# Substitutions in a minibinder against a Macrococcus GNAT family acetyltransferase

Target sequence: MRVRLREFNNIDDLKYGAKWYQNPRVLLGSEGKHIKCYDIETVKRMYKNLRVIGDVYIIEYFFDEVWIAVGDITLSQNILPIVIGDDRFVGQGIGKRALKLLIEIARFKQYEKLIVSKVFAYNINSQKLYESLGFIKKEQYTDTHGVLCFSYELIL

Starting binder, 93 residues: RPETLSERLAEHAREARRRGEPPVPFQALESGDPDDVRAFVEANLKLFAELLDGANPASIRRVVRELNLDPELAELVEKVVSEVLDEAARRRE

Structure prediction before any mutation:
């Protein structure tokens, strides 16, 4: 399995986000329900805000002799967004591999820790993912919609 | 010595004005309009991110407290900061 991260290009890569963030699987909101699909302006705003607070990468997967953009992942001090937006490649460990690569970038950039600020209690798969990489559950809280959440932290 | 959020926001507004750029005025919060509050939060998102220890409610509340806002306005700002970060923090693998 070959996975790499490359820097997000605001001109060339918007088309991927435009597709991924219309996928209901990707858009599960803070209420644990499908939220409204992101229109192009919302996707632009999301990437703009992510680029303000951190470094945005495209997750690429080597498939059928080419590198395919399959998702994005962001390194920041406060949140750690990761999306696999291509349904063909969900559940194959690409997200875990991408997160491992991001952790190495964070160590190189001398981050003291990584924080995952919101993981829904019903999302057992995400909890298992972070725990398998050494993240520790730090806080339990209820979001603005009454949904139980955990935060996670990895000391680097 | 550590600076407060209010002091840092005031300095950023002065610097933007000196560069001929639109300032992000602290008074934008006084309207109580969610759209004005969101514009304020997004324009200062880097400062919020530098002060936050995470995007959880306790961290956001601690930072917003430094603005010394009326309780109803503080709650709105906290909600908007959370919404901006939630929009950015999508998580599906």
């Amino acid at each position: 399995m070959r996975v790499r991260l490359r820097e997000f290009n605001n001109i060339d890569d918007l088309k991927y986000g435009a597709k991924w963030y219309q996928n209901p699987r990707v858009l599960l909101g803070s209420e644990g329900k499908h939220i409204k699909c992101y229109d192009i302006e919302t996707v632009k705003r999301m990437y703009k805000n992510l680029r303000v607070i951190g470094d945005v990468y495209i997750i690429e997967y080597f498939f059928d002799e080419v590198w395919i953009a399959v998702g994005d992942i962001t390194l920041s001090q406060n949140i750690l967004p990761i999306v696999i937006g291509d349904d063909r490649f969900v559940g194959q460990g690409i997200g875990k591999r991408a997160l491992k690569l991001l952790i190495e970038i964070a160590r190189f950039k001398q981050y003291e820790k990584l924080i995952v600020s919101k993981v829904f209690a019903y999302n057992i798969n995400s909890q298992k993912l972070y725990e398998s990489l050494g993240f520790i559950k730090k806080e339990q809280y209820t979001d603005t919609h009454g949904v139980l959440c955990f935060s996670y932290e990895l000391i680097l | 010595r550590p600076e407060t959020l209010s002091e840092r926001l005031a300095e950023h507004a002065r610097e933007a004005r000196r560069r001929g750029e639109p300032p992000v005025p602290f008074q934008a919060l006084e309207s109580g309009d969610p759209d004005d509050v969101r514009a304020f939060v997004e324009a200062n998102l880097k400062l919020f991110a530098e002060l936050l220890d995470g995007a959880n409610p306790a961290s956001i509340r601690r930072v917003v407290r430094e603005l010394n806002l009326d309780p109803e306005l503080a709650e709105l700002v906290e909600k908007v900061v959370s919404e901006v970060l939630d929009e950015a923090a999508r998580r599906r693998e």

The site on this acetyltransferase includes a helical face (Thr42, Arg45, Asn49, Ile53), loops bearing Tyr38, Asn78, Ser117 and Lys118, and strands bearing Lys113, Lys138, Glu139 and Tyr141. The starting binder, the initial lead, meets it mainly through helix 3, helix 5 and the loop after each. Nothing here is measured: all structures and binding effects are model predictions.

## p.Ala55Gly and p.Glu93Arg

Binder Ala55 makes a backbone hydrogen bond to target Ser117, and terminal Glu93 rests on target Leu129. Model output for the pair: impaired binding.

Arg93 reaches target Gly29, Phe120, Tyr122 and His145, but Gly55 loses the backbone bond and binder Asp53 loses its salt bridge to target Lys113. Glycine may loosen the loop. Neither substitution is kept.

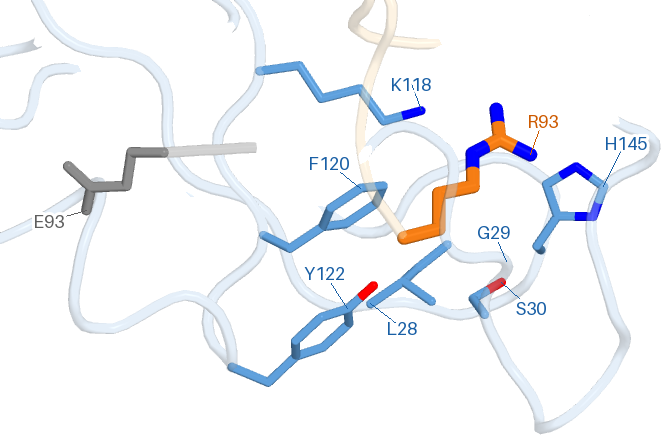
p.Glu93Arg near target Phe120, Tyr122 and His145, with the old binder laid onto the new pose (old side chain gray, new orange, target blue). Dashes in these pictures mark polar contacts in a single prediction; the text goes by what most predictions agree on, which may be fewer bonds.

## p.Arg92Trp and p.Glu93Met

Binder Arg92 lies against target Arg25, Val26 and Leu28 and pairs its backbone with target Ile82 and Ile84; binder Glu93 touches target Leu129. Under this mutant, the interaction is predicted to be essentially unaffected.

Trp92 meets target Val26, and Met93 meets target Ser126 and Leu129. New backbone bonds to target Gln77 may offset those lost in the tail. The starting binder remains the current lead.

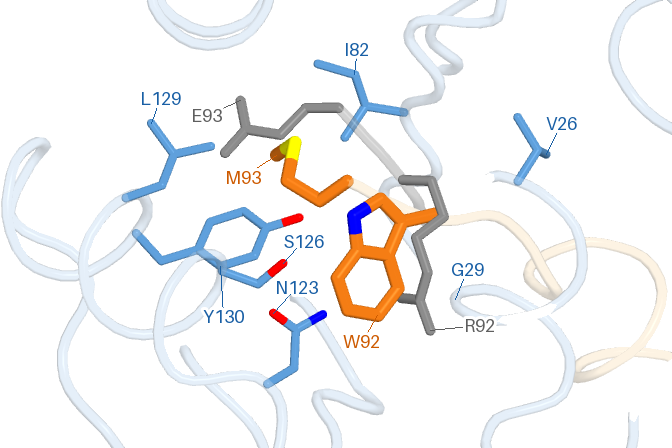
p.Arg92Trp and p.Glu93Met with target Val26, Ser126 and Leu129.

## p.Asp53Tyr and p.Glu87Asp

Binder loop residue Asp53 pairs with target Lys113. Glu87, in binder helix 5, contacts target Tyr38 and Thr42 and forms a salt bridge with target Arg45. When both substitutions are introduced, the modelled complex is much weaker.

Both salt bridges disappear. Tyr53 leans on target Ile115, while Asp87 bonds to target Tyr38 but sits near the like-charged target Glu31. Lost charge pairing is the likely cost, and the mutant is dropped.

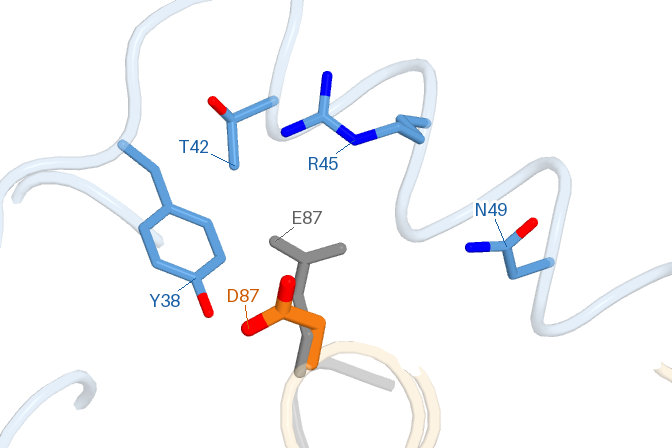
p.Glu87Asp with target Tyr38, Thr42 and Arg45.

## p.Glu42Arg and p.Leu45Pro

In binder helix 3, Glu42 pairs with target Arg45 and hydrogen-bonds to target Asn49, while Leu45 covers target Asn49 and Ile53. Think of this pair as a large downgrade to predicted binding.

The model cannot place the mutant reliably, so its contacts are unknown. Arginine plausibly repels target Arg45, and proline probably disrupts the helix. The current lead stands.

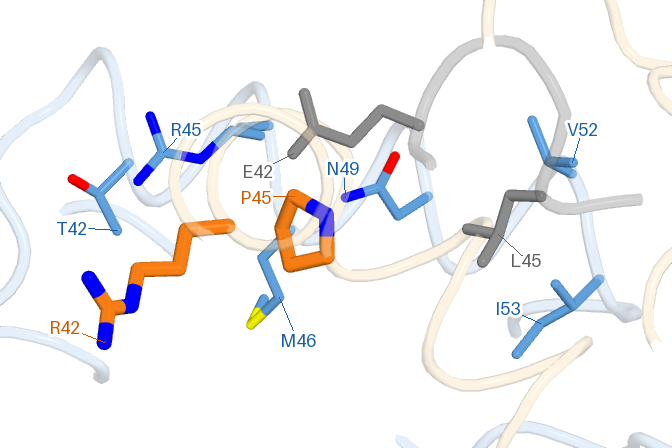
p.Glu42Arg and p.Leu45Pro laid onto the earlier pose, beside target Arg45, Asn49 and Ile53.

## p.Asn56Thr and p.Arg92Leu

Binder loop residue Asn56 hydrogen-bonds to target Glu139 and touches target Tyr141; binder Arg92 lies by target Arg25 and Ile82. Model output for the pair: improved binding.

Thr56 keeps both contacts and adds packing against target Glu139. Leu92 rests on target Ile82, its backbone bonding to target Asn123 and Ser126. Better packing at either position could account for the gain. This mutant becomes the current lead.

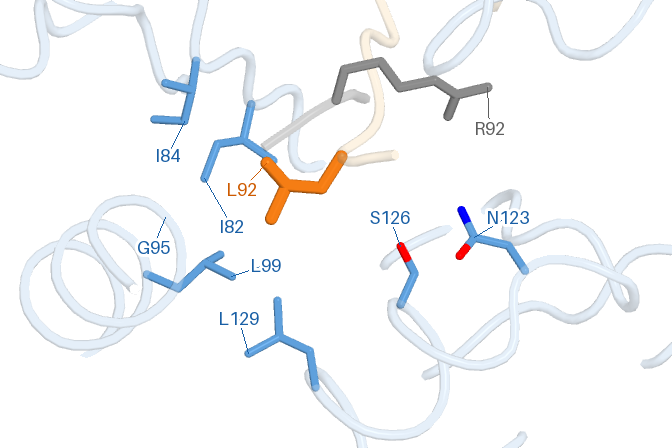
p.Arg92Leu with target Ile82, Asn123 and Ser126.

## p.Lys46Leu and p.Thr56Val

Lys46, in binder helix 3, grazes target Val52 and Ile53, and binder Thr56 engages target Glu139 and Tyr141. Under this mutant, the interaction is predicted to be strongly disfavoured.

The binder shifts, and neither new residue holds a stable contact. Valine has threonine's shape without its hydroxyl, suggesting that the hydrogen bond matters, though Leu46 may contribute. Both are discarded.

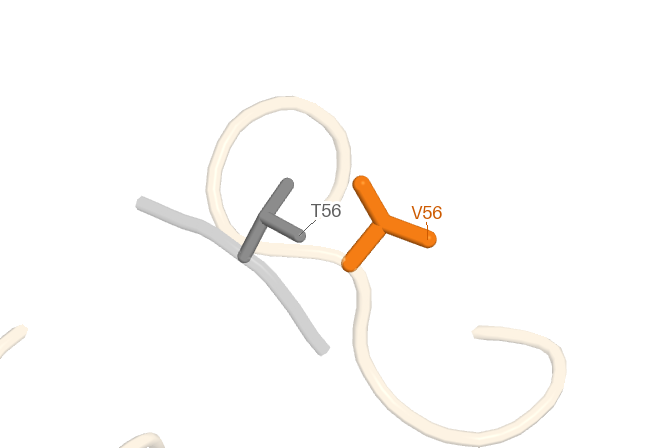
p.Thr56Val, with the old binder laid onto the new pose and no target residue near enough to draw.

## p.Arg91Glu and p.Glu93Asp

In the binder's tail, Arg91 lies against target Lys118 despite their like charges, and Glu93 now touches target Arg25. When these substitutions are introduced, the computed complex is much weaker.

No reliable placement emerges, so contacts cannot explain the result. Reversing the charge beside target Lys118 might seem helpful, but a more acidic tail may suit the wider site poorly. The current lead is retained.

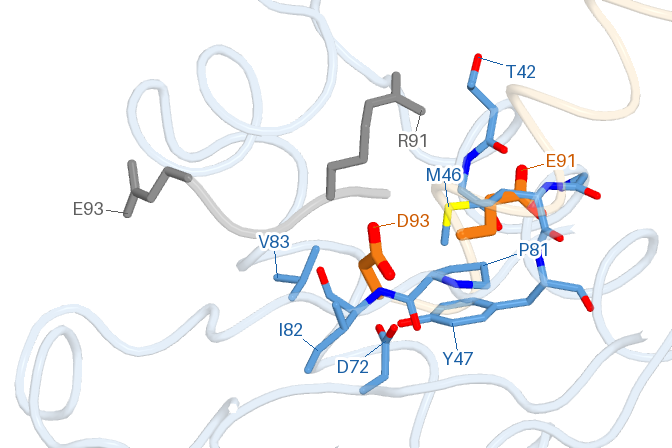
p.Arg91Glu and p.Glu93Asp laid onto the earlier pose, near target Arg45, Asp72 and Ile82.

## p.Leu52Ala and p.Ala55Ser

Binder Leu52 brushes target Asn78, and Ala55, in the same loop, bonds through its backbone to target Ser117. Think of this mutant as a large downgrade to expected binding.

Ser55 bonds to target Asn78 instead, while binder Gly54 loses its bond there and binder Glu42 loses its bond to target Asn49. The new hydroxyl or the smaller residue 52 may rearrange the loop. Neither is kept.

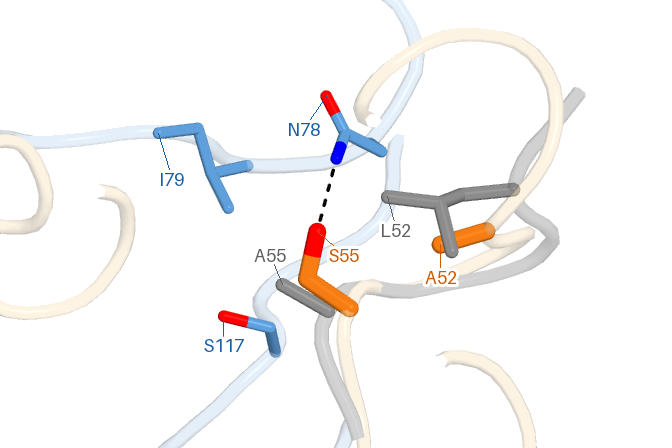
p.Leu52Ala and p.Ala55Ser with target Asn78, Ile79 and Ser117.

## p.Asp53Arg and p.Thr56Ser

In the current lead, Asp53 bridges target Lys113 and Lys138, close to target Glu153, and Thr56 engages target Glu139 and Tyr141. Model output for the pair: impaired binding.

Arg53 only skims target Asn78 and Ile115, and Ser56 retains just target Tyr141. A positive side chain cannot pair with the lysines, which probably explains part of the loss. The mutant is set aside.

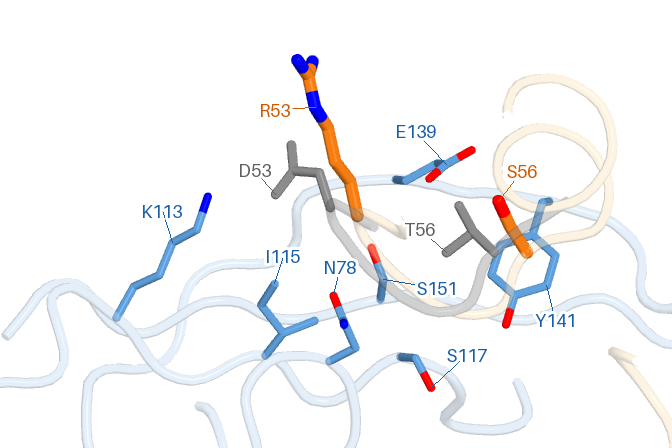
p.Asp53Arg and p.Thr56Ser with target Lys113, Glu139 and Tyr141.

## p.Ala49Arg and p.Asp53Glu

Ala49, in binder helix 3, sits on target Ile53 with a backbone bond to target Asn78; binder Asp53 holds the two target lysines. Under this mutant, the interaction is expected to be disfavoured.

Arg49 keeps alanine's contacts and adds a bond to the backbone of target Val52. Glu53 pairs with target Lys113 but not Lys138, so length may matter as well as charge. The current lead is unchanged.

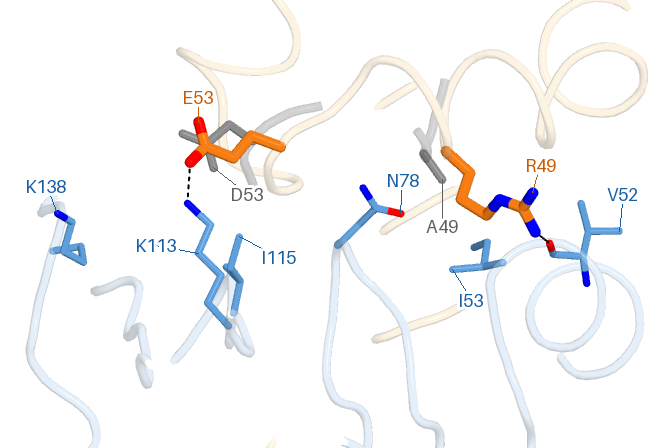
p.Ala49Arg and p.Asp53Glu with target Val52, Ile53, Lys113 and Lys138.

## p.Ala55Gly and p.Arg91Ala

Binder Ala55 bonds to target Ser117, and binder Arg91 lies against target Lys118. When both are trimmed, the predicted complex is weaker.

Ala91 touches target Gly29 and removes a like-charge pairing, but Gly55 again loses the bond to target Ser117. That loss in both Gly55 mutants points to excess loop flexibility, without isolating it. Neither substitution carries forward.

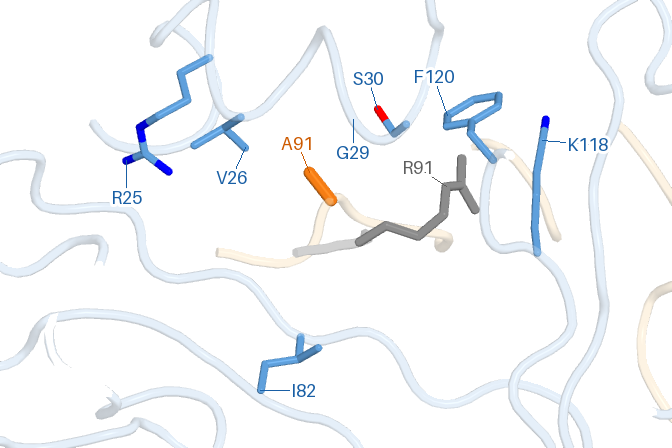
p.Arg91Ala with target Gly29, Lys118 and Phe120.

## p.Asp53Tyr and p.Glu87Leu

Binder Asp53 pairs with target Lys113 and Lys138, and binder Glu87 with target Arg45. Think of this pair as a downgrade to modelled binding.

Leu87 preserves packing against target Tyr38 and Thr42, while Tyr53 only grazes target Lys113 and Ile115. Packing apparently cannot replace the salt bridges at these basic patches. The current lead stays.

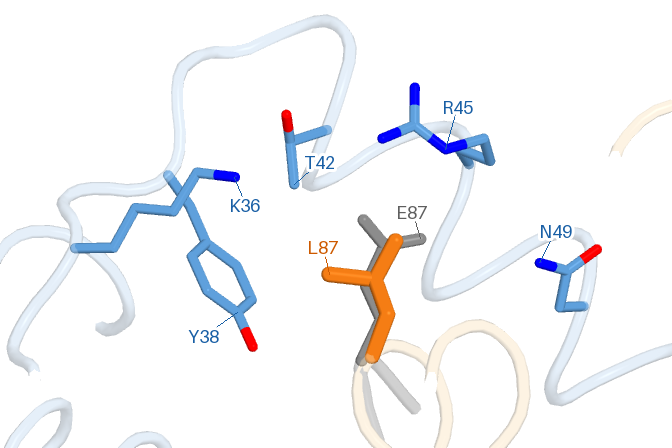
p.Glu87Leu with target Tyr38, Thr42 and Arg45.

## p.Val84Leu and p.Leu92Glu

Val84, in binder helix 5, lightly contacts target Asn49; binder Leu92 meets target Ile82, Asn123 and Ser126. Model output for the pair: severely impaired binding.

Leu84 remains peripheral, and Glu92 gains a salt bridge to target Arg25 and a backbone bond to target Ile82. These local contacts do not explain the drop, which may reflect binder Glu42 losing its packing on target Arg45 and its bond to target Asn49. The mutant is dropped.

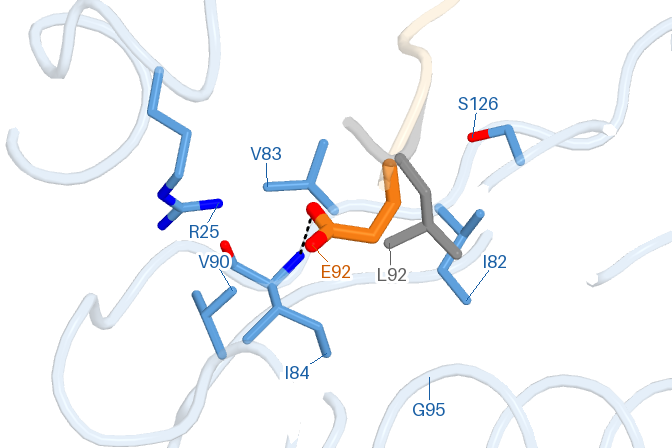
p.Leu92Glu with target Arg25, Ile82 and Val83.

## p.Thr56Ser and p.Asp86Ala

Binder Thr56 fits against target Glu139 and Tyr141, and Asp86, in binder helix 5, forms a salt bridge with target Lys118. Under this mutant, the interaction is computed to be disfavoured.

Ser56 keeps the hydrogen bond to target Glu139 but no longer packs against it, and Ala86 makes no lasting contact. The missing methyl group, the missing charge or both could be responsible. Neither change is kept.

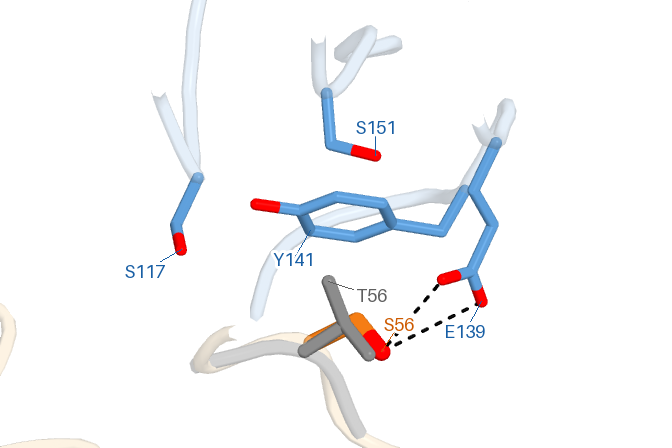
p.Thr56Ser with target Glu139 and Tyr141.

## p.Leu45Asn and p.Asp53Glu

Binder Leu45 covers target Asn49 and Ile53, and binder Asp53 bridges target Lys113 and Lys138. When these substitutions are introduced, the modelled complex is much weaker.

Asn45 retains only target Ile53, Glu53 forms neither salt bridge, and binder Glu42 loses its bond to target Asn49. A smaller, polar residue may seat helix 3 poorly, compounding the change in the loop. The current lead stands.

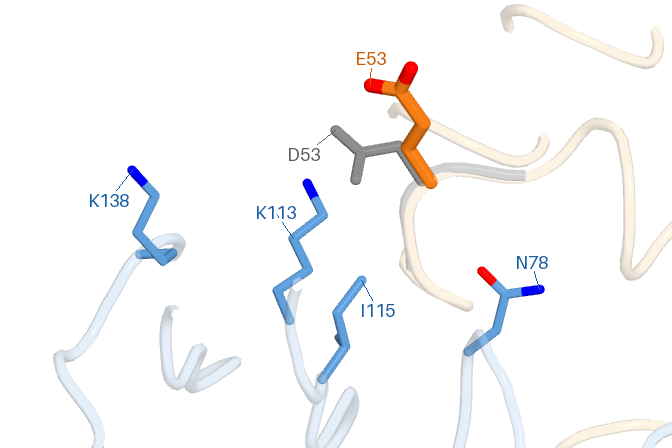
p.Asp53Glu with target Asn78, Lys113, Ile115 and Lys138.

## p.Arg91Gly and p.Leu92Arg

Binder Arg91 sits against target Lys118, and binder Leu92 rests on target Ile82. Think of this pair as an upgrade to predicted binding.

Both new residues only skim target Lys118 and Phe120, while the backbones of binder Ala49, Glu50 and Leu52 gain bonds to target Gln77. Less repulsion and a more flexible tail may let the binder settle differently. Ala91 and Glu91 also remove the positive charge, in mutants that fare worse, so the cause is uncertain. This mutant becomes the current lead.

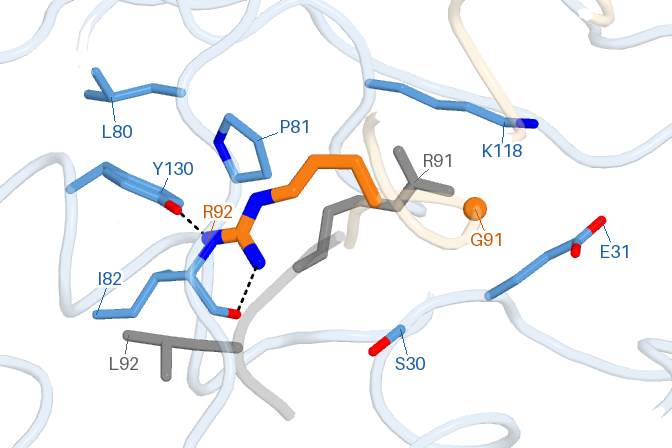
p.Arg91Gly and p.Leu92Arg near target Ile82 and Lys118, with the old binder laid onto the new pose.

## p.Phe26Arg and p.Leu51Ala

Neither Phe26, in binder helix 2, nor Leu51, in helix 3, contacts the target consistently. Model output for the pair: improved binding.

The new residues make no stable target contact either. Binder Ala89 regains packing on target Ile79, and binder Ala49 loses its bond to target Gln77. The contacts offer no clear explanation, and the effect may be indirect. Both substitutions are kept.

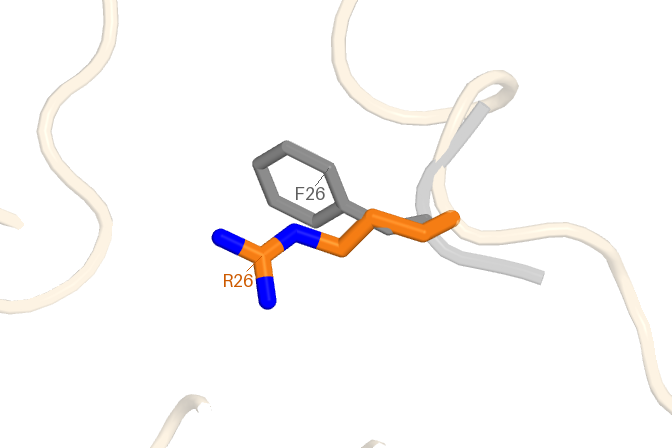
p.Phe26Arg, with no target residue near enough to draw.

## The design with p.Phe26Arg, p.Leu51Ala, p.Asn56Thr and p.Arg91Gly

The best design overall carries these four substitutions, with position 92 back at its original arginine. Its predicted binding is far better than the starting binder's, and its interface is modelled with confidence.

Final sequence: RPETLSERLAEHAREARRRGEPPVPRQALESGDPDDVRAFVEANLKLFAEALDGATPASIRRVVRELNLDPELAELVEKVVSEVLDEAARGRE

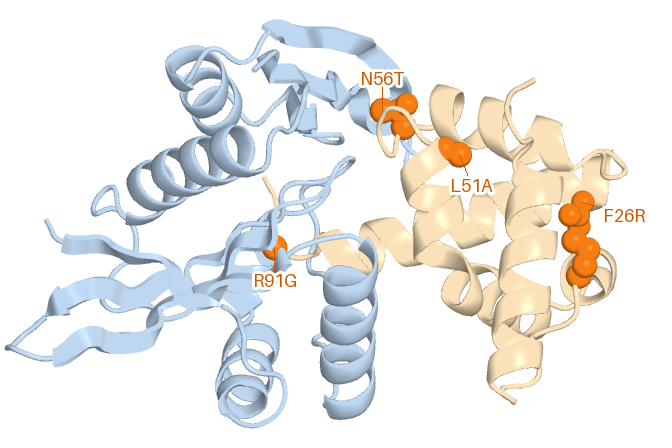
The whole final complex, with the target pale blue, the binder pale orange and side chains that differ from the start as orange spheres.

## What the predictions favour against this target

Every mutant changes two residues, so preferences at single positions are inferences.

The predictions favour acidic binder residues opposite the target's basic ones: Glu42 and Glu87 by target Arg45, Asp86 by target Lys118, and the short Asp53 by target Lys113 and Lys138. Binder helix 3 does best with nonpolar Leu45 and small Ala49 against target Ile53, and with Glu42 bonded to target Asn49, a bond lost in several of the largest predicted declines.

In the following binder loop, the model prefers Ala55, whose backbone bonds to target Ser117, and Thr56, which offers both a hydroxyl and packing at target Glu139 and Tyr141. The binder's tail accepts more variety, with Gly91 in the best design and arginine, leucine or tryptophan tolerated at 92.

The predictions argue against proline or a polar residue at binder position 45, removing or reversing the interface's acidic charges, lengthening Asp53, glycine or serine at 55, valine or serine at 56, and extra acids at 91 or 92.